Shaping a nanobody against a Pseudomonas DUF3077 protein

The surface this nanobody covers on its target, a DUF3077 domain-containing protein from Pseudomonas, is a helical face mixing charged and hydrophobic side chains, bordered by loops. All structures and binding changes here are computational predictions, not observations.

Target sequence: MGNEIPADHGQLGWTVGACTFMEGATKGTRLFRVEPGNCANHAMEQASVLLDSARRASFIGVMDNEPVLVWASHYLSDMAKALMDDAHMGILKKV

Starting nanobody, numbered sequentially: QVQLQESGGGLVQAGGSLRLSCAASGNTSSINIIGWYRQAPGKEREFVAAINRSGNTDYADSVKGRFTISRDNAKNTVYLQMNSLKPEDTAVYYCASKLRKYWGQGTQVTVSS

A model of the two together, with the target as the first chain:
């Protein structure tokens, strides 16, 4: 007899591809875009992972006086913000 | 608490343009994504457009290329520029924030031909 918790995920929405990150060479341009069509729950889980990495990088960067890690935190949080907002827009699109 | 106030609706002929405003007041510092929705008589409310604080935008397929959402963070105001209006765009337009917890009272847009 299985003791597994049943997997039951209602799909809240999908990423929409509206959000971009990482500054391009020309003002107002970006290098990356969130790919549309990804499950919003998965996107939010990945955003959480990115934020955990950013949190740790910023702490080490400050404590060890390593500016490159502070920059890494900035890039990771930029990416996590775009992913979270893009997933959120997908949820809001479902009326 | 957040309060949203729509304005800019009216009567316009097909092919014309209107600009809607959604002014936010109250505890606006936590507002990230604001969306525009519309509801025609006898129809379900539908998504029109959304914008986040960074200026990223998304649109319903039915309005892409004709409508532009923008925001002025200093004024806590979001705009919906509606060009090339069609009779099918006739509806009450609402703005909403915070996972659609806060809604405005709506502004009527009527497109005649």
């Amino acid at each position: 007899m299985g003791n597994e918790i049943p997997a039951d995920h209602g799909q809240l929405g999908w990423t929409v591809g509206a959000c971009t990150f990482m500054e391009g060479a020309t003002k107002g341009t970006r290098l990356f875009r969130v790919e549309p069509g990804n499950c919003a729950n998965h996107a939010m889980e990945q955003a959480s992972v990115l934020l955990d990495s950013a949190r740790r990088a910023s702490f080490i960067g400050v404590m060890d006086n390593e500016p490159v890690l502070v920059w890494a935190s900035h890039y990771l949080s930029d990416m996590a913000k775009a992913l979270m907002d893009d997933a959120h827009m997908g949820i809001l699109k479902k009326v | 608490q957040v309060q949203l106030q729509e304005s800019g609706g009216g009567l316009v002929q097909a092919g014309g343009s209107l600009r809607l405003s959604c002014a936010a007041s109250g505890n606006t510092s936590s507002i990230n994504i604001i969306g525009w929705y519309r509801q025609a008589p006898g129809k379900e409310r539908e998504f029109v457009a959304a914008i986040n604080r960074s200026g990223n935008t998304d649109y319903a397929d039915s309005v892409k290329g004709r409508f532009t959402i923008s925001r002025d963070n200093a004024k806590n105001t979001v705009y919906l520029q509606m060009n090339s209006l069609k009779p099918e765009d006739t509806a009450v337009y609402y703005c909403a924030s915070k996972l659609r917890k806060y809604w405005g009272q709506g502004t009527q847009v009527t497109v005649s031909s």

At the outset, binder Asn32 and Asn52 hydrogen-bond to target Asp85, and binder Asp58 forms a salt bridge with target Lys93. Binder Ile33, Leu99 and Arg100 lie over target His88 and Leu92. Every replacement below is in the binder, and each candidate is compared with the parent sequence, the best design so far.

Does Asn32Arg/Asp58Phe/Leu99Asn make the binder stick better? No, predicted binding is much worse. The parent's residues here engage target Asp85, Val16, Lys93 and His88, across all three CDR loops. The candidate has no reliable pose, so the damage cannot be traced to one replacement.

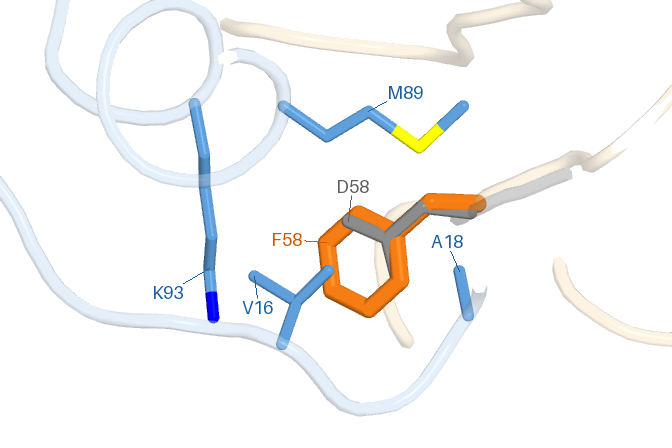
Asp58Phe near target Val16, Ala18, Met89 and Lys93, with the old side chain gray, the new one orange and the target blue. The close-ups each come from a single predicted structure, whose polar contacts are dashed; only those that persist from model to model count as bonds in the text.

What happens when the binder carries Ile51Phe/Asn52Lys? Binding probably deteriorates sharply. In CDR2, Ile51 only grazes target Met89, while Asn52 rests against it and bonds to Asp85. Larger side chains may crowd this spot, but the placement is too uncertain to tell.

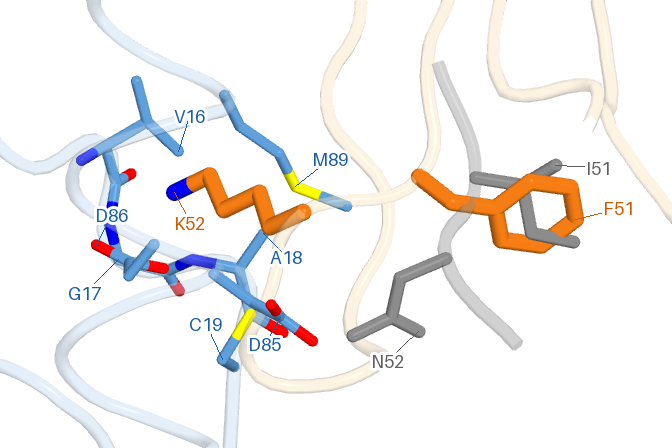
Ile51Phe/Asn52Lys, overlaid on the parent's pose, near target Cys19, Asp85 and Met89.

Does Asn56Ser/Arg100Gly give better affinity than the parent sequence? No, predicted affinity is poorer. Asn56 in CDR2 lies against target Ala18 and Cys19, and Arg100 in CDR3 covers Leu92 and bonds to the Lys94 backbone. Shortening both plausibly sacrifices contact, though no dependable pose confirms it.

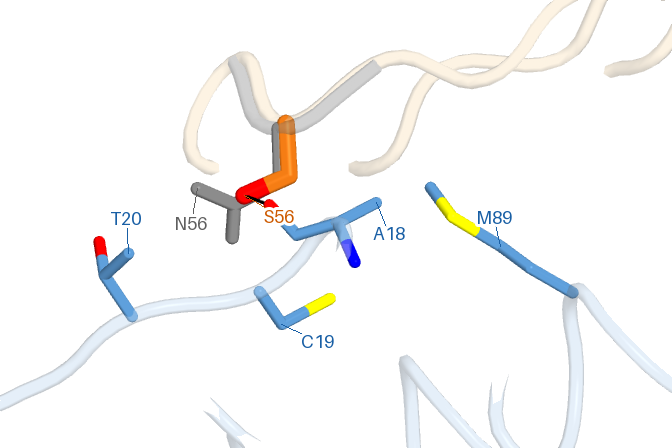
Asn56Ser near target Ala18, Cys19, Thr20 and Met89.

Is Asp58Lys bad news for binding? Yes, the prediction is very bad news. The new pose is unresolved, but this lone replacement puts a positive charge where an acid paired with target Lys93. Repulsion is a reasonable inference.

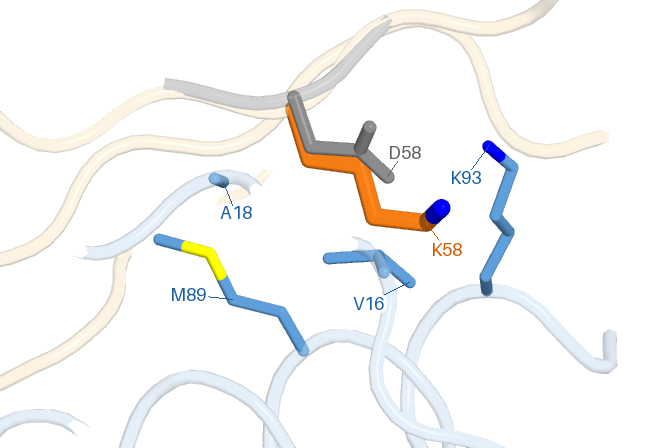
Asp58Lys, overlaid on the parent's pose, near target Val16, Ala18, Met89 and Lys93.

Would Asn56Ser/Leu99Ile tighten the binder's grip? No, modelled binding weakens, with no settled pose. Serine may fall short of the target loop at Ala18, and isoleucine may fit His88 differently from leucine. Asn56Ser recurs here, but again in company.

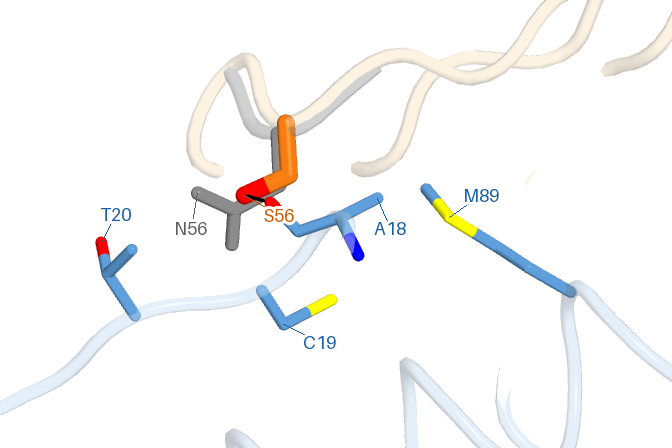
Asn56Ser beside target Ala18, Cys19, Thr20 and Met89.

How does binding respond to Ala50Leu/Lys98Ser? It probably improves, and this candidate becomes the parent sequence. Ala50 in CDR2 scarcely reached target Met89, whereas leucine nestles against both Met89 and Leu92. In CDR3, Lys98 had no lasting contact, and serine brushes His88 and Leu92. Binder Tyr59 loses its backbone hydrogen bond to Lys93. Better hydrophobic packing may outweigh that loss, though neither replacement is tested alone.

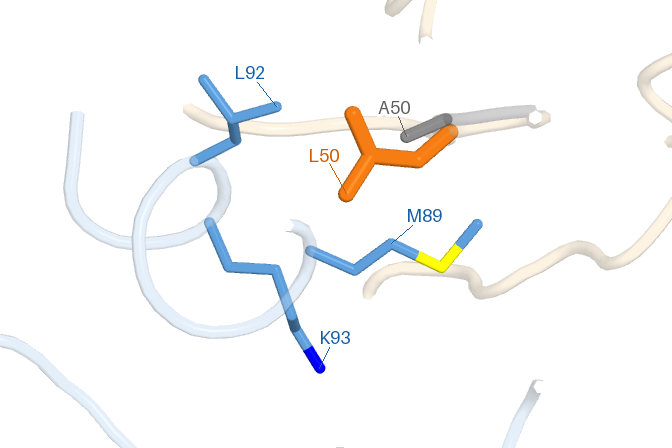
Ala50Leu near target Met89, Leu92 and Lys93.

Does Arg53Asn raise affinity above the parent's? Yes, computed affinity is better, and Asn53 is carried forward. Arginine at this CDR2 position held no stable contact, while asparagine hydrogen-bonds to target Lys81. A neutral acceptor likely suits that lysine better than another positive charge.

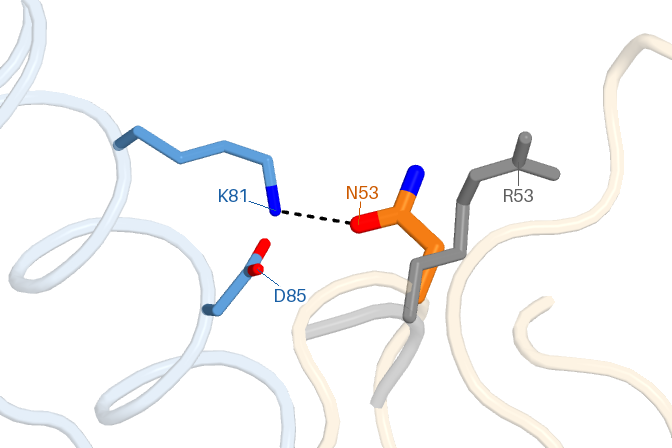
Arg53Asn near target Lys81 and Asp85.

Is Leu50Ala/Asn52Asp/Arg100Ile harmful? Yes, predicted binding falls steeply. Alanine gives up most of the contact with target Met89 and Leu92, and Ile100 leaves Leu92. Asp52 sets a negative charge beside Asp85 where a hydrogen bond had been, which probably repels. Binder Arg45 also loses target Val95, and a new bond from binder Asn56 to the Thr20 backbone does not compensate.

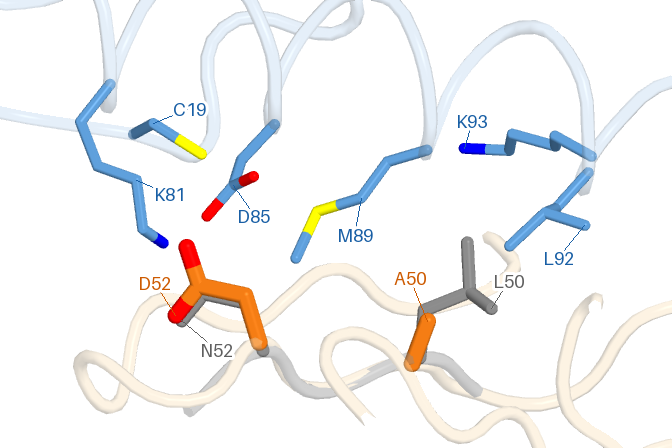
Leu50Ala/Asn52Asp near target Asp85, Met89 and Leu92.

Does Leu50Ile/Asn56Leu/Asp58Gln help the binder hold on? No, binding is expected to be far weaker. These replacements reshape the CDR2 side chains facing target Met89, Leu92, Ala18 and Cys19, and remove the acid opposite Lys93. Without a trustworthy pose, the cause stays open.

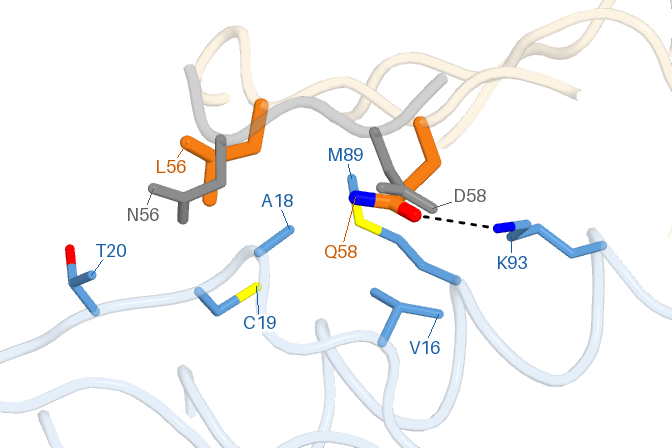
Asn56Leu/Asp58Gln near target Val16, Ala18, Cys19 and Lys93.

What follows from Asn32Ala/Asn53Pro/Ser98Lys? Binding probably suffers badly. Alanine and proline cannot make the side-chain hydrogen bonds to target Asp85 and Lys81, and a long lysine returns where serine skimmed His88 and Leu92. The lost bonds are a plausible cause, but the pose is uncertain.

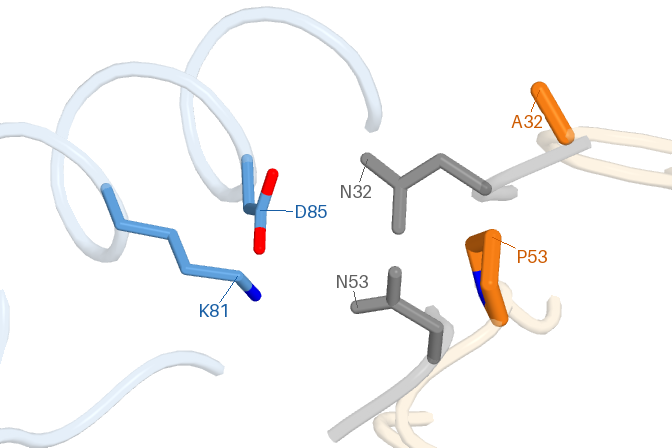
Asn32Ala/Asn53Pro near target Lys81 and Asp85.

Does Ile33Tyr/Asp58Trp improve on the parent's affinity? No, predicted affinity is much poorer. Ile33 in CDR1 fits against target His88 and Leu92, and Asp58 against Val16 and Lys93. The aromatic rings may be too bulky, though no clear pose emerges to show it.

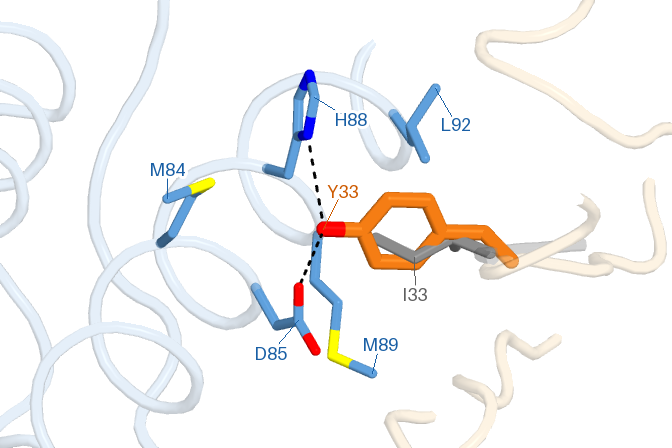
Ile33Tyr near target Asp85, His88, Met89 and Leu92.

Is Asn32Asp/Ile51Phe bad news? Yes, the model predicts a heavy loss and cannot place the binder with confidence. An acid replaces a hydrogen-bond partner of target Asp85 and may be repelled. Phenylalanine at position 51, on the fringe of Met89, could also contribute.

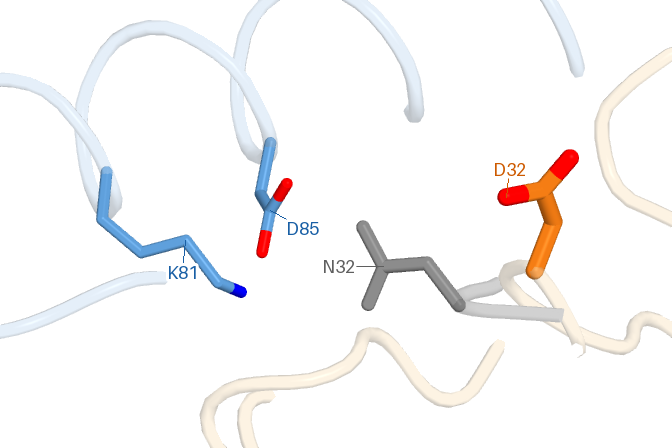
Asn32Asp, overlaid on the parent's pose, near target Lys81 and Asp85.

Does Thr57Ala make the binder stick better? No, predicted binding stays roughly where it was, and the parent is kept. Both side chains merely skim target Ala18, suggesting that this CDR2 position contributes little.

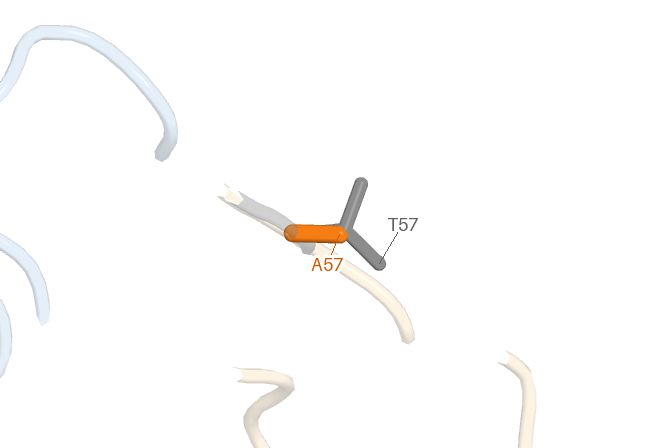
Thr57Ala, with no target residue close enough to be drawn.

What becomes of binding with Ile33Val/Ile51Trp/Asn53Asp? It probably deteriorates greatly. Valine offers less surface to target His88 and Leu92, and tryptophan adds bulk near Met89. Aspartate might pair with Lys81, but acidic Asp85 is also nearby. No credible pose separates these effects.

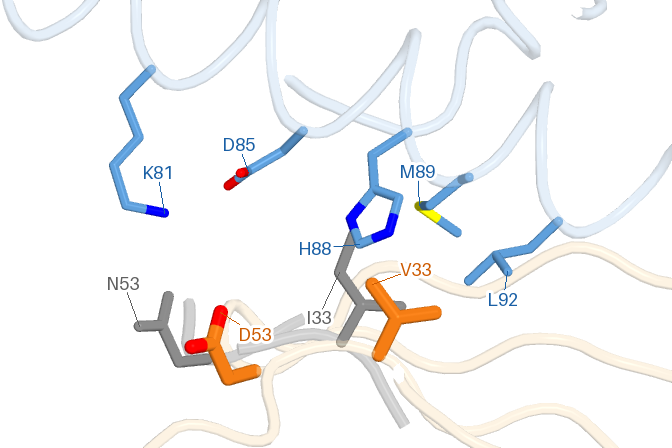
Ile33Val/Asn53Asp near target Lys81, Asp85, His88 and Leu92.

Does Asn53Lys/Asn56Val give better affinity? No, modelled affinity is far poorer. Val56 keeps target Ala18 and Cys19 and adds Met89, but Lys53 loses the bond to Lys81 and finds no other partner. As with arginine, a positive charge seems ill suited here, although valine's share is unknown.

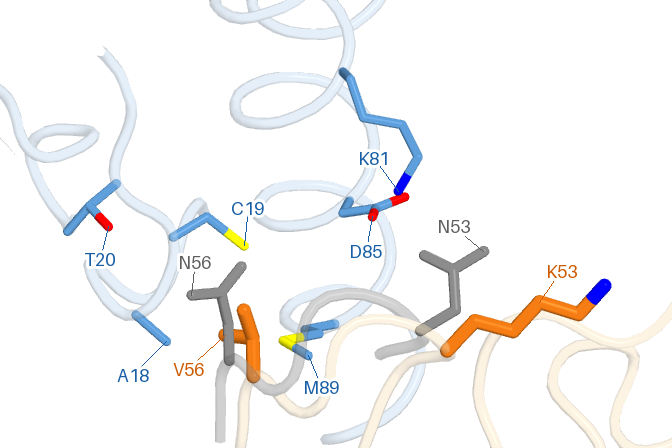
Asn53Lys/Asn56Val near target Ala18, Cys19, Lys81 and Met89.

Does Thr28Val/Leu50Ala/Asn53Arg hurt binding? Yes, severely, according to the prediction. Position 28 in CDR1 has no lasting contact either way. The other replacements restore starting residues, giving up the close fit to target Met89 and Leu92 and the bond to Lys81, which likely explains the drop. Binder Arg45 again loses target Val95.

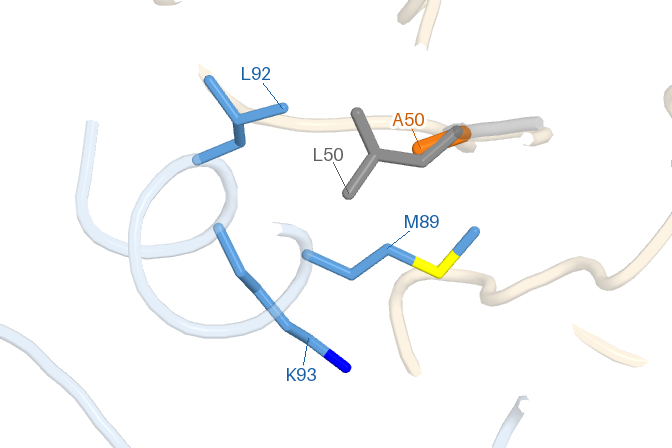
Leu50Ala near target Met89, Leu92 and Lys93.

Does Thr28Ile/Asp58Leu/Arg100Lys strengthen the binder's hold? Yes, predicted binding improves, and all three replacements are kept. Leu58 gives up the salt bridge but stays against target Val16 and Lys93 and also reaches Ala18 and Met89. Ile28 makes no steady contact, and Lys100 touches Leu92 more lightly than arginine did. Elsewhere, binder Asn32 gains a hydrogen bond to Lys81, and binder Ser98 settles onto Leu92. Broader hydrophobic contact may repay the lost ion pair, but leucine's effect is not isolated.

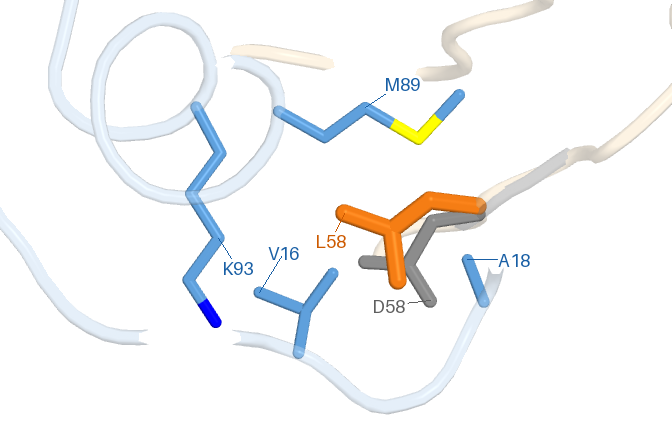
Asp58Leu near target Val16, Ala18, Met89 and Lys93.

That candidate is the best overall. It carries Thr28Ile/Ala50Leu/Arg53Asn/Asp58Leu/Lys98Ser/Arg100Lys, has a confidently modelled interface, and is predicted to bind far better than the starting design.

Final sequence: QVQLQESGGGLVQAGGSLRLSCAASGNISSINIIGWYRQAPGKEREFVALINNSGNTLYADSVKGRFTISRDNAKNTVYLQMNSLKPEDTAVYYCASSLKKYWGQGTQVTVSS

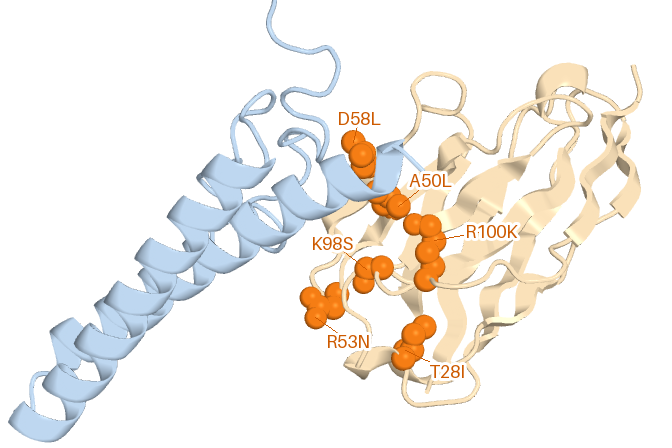
The final complex, with the target pale blue, the binder pale orange and side chains that differ from the start as orange spheres.

For this target, the predictions favor neutral hydrogen-bonding side chains opposite Lys81 and Asp85, supplied by asparagines at binder positions 32, 52 and 53. They favor medium-sized aliphatic side chains over the hydrophobic surface: binder Ile33 on His88 and Leu92, Leu50 on Met89 and Leu92, and Leu58 among Val16, Ala18, Met89 and Lys93, where a salt bridge proves dispensable. Binder Asn56 covers target Ala18 and Cys19, and the small Ser98 rests on Leu92. In the framework, never varied here, Tyr37 bonds to the backbone of target Leu92 and joins Arg45 against Val95, while Phe47 meets Lys93.

The predictions argue most directly against a positive charge at binder position 53 or 58. More tentatively, since these replacements came with others, they disfavor acids near target Asp85, aromatic rings at binder positions 33, 51 and 58, and smaller side chains at 50 and 56.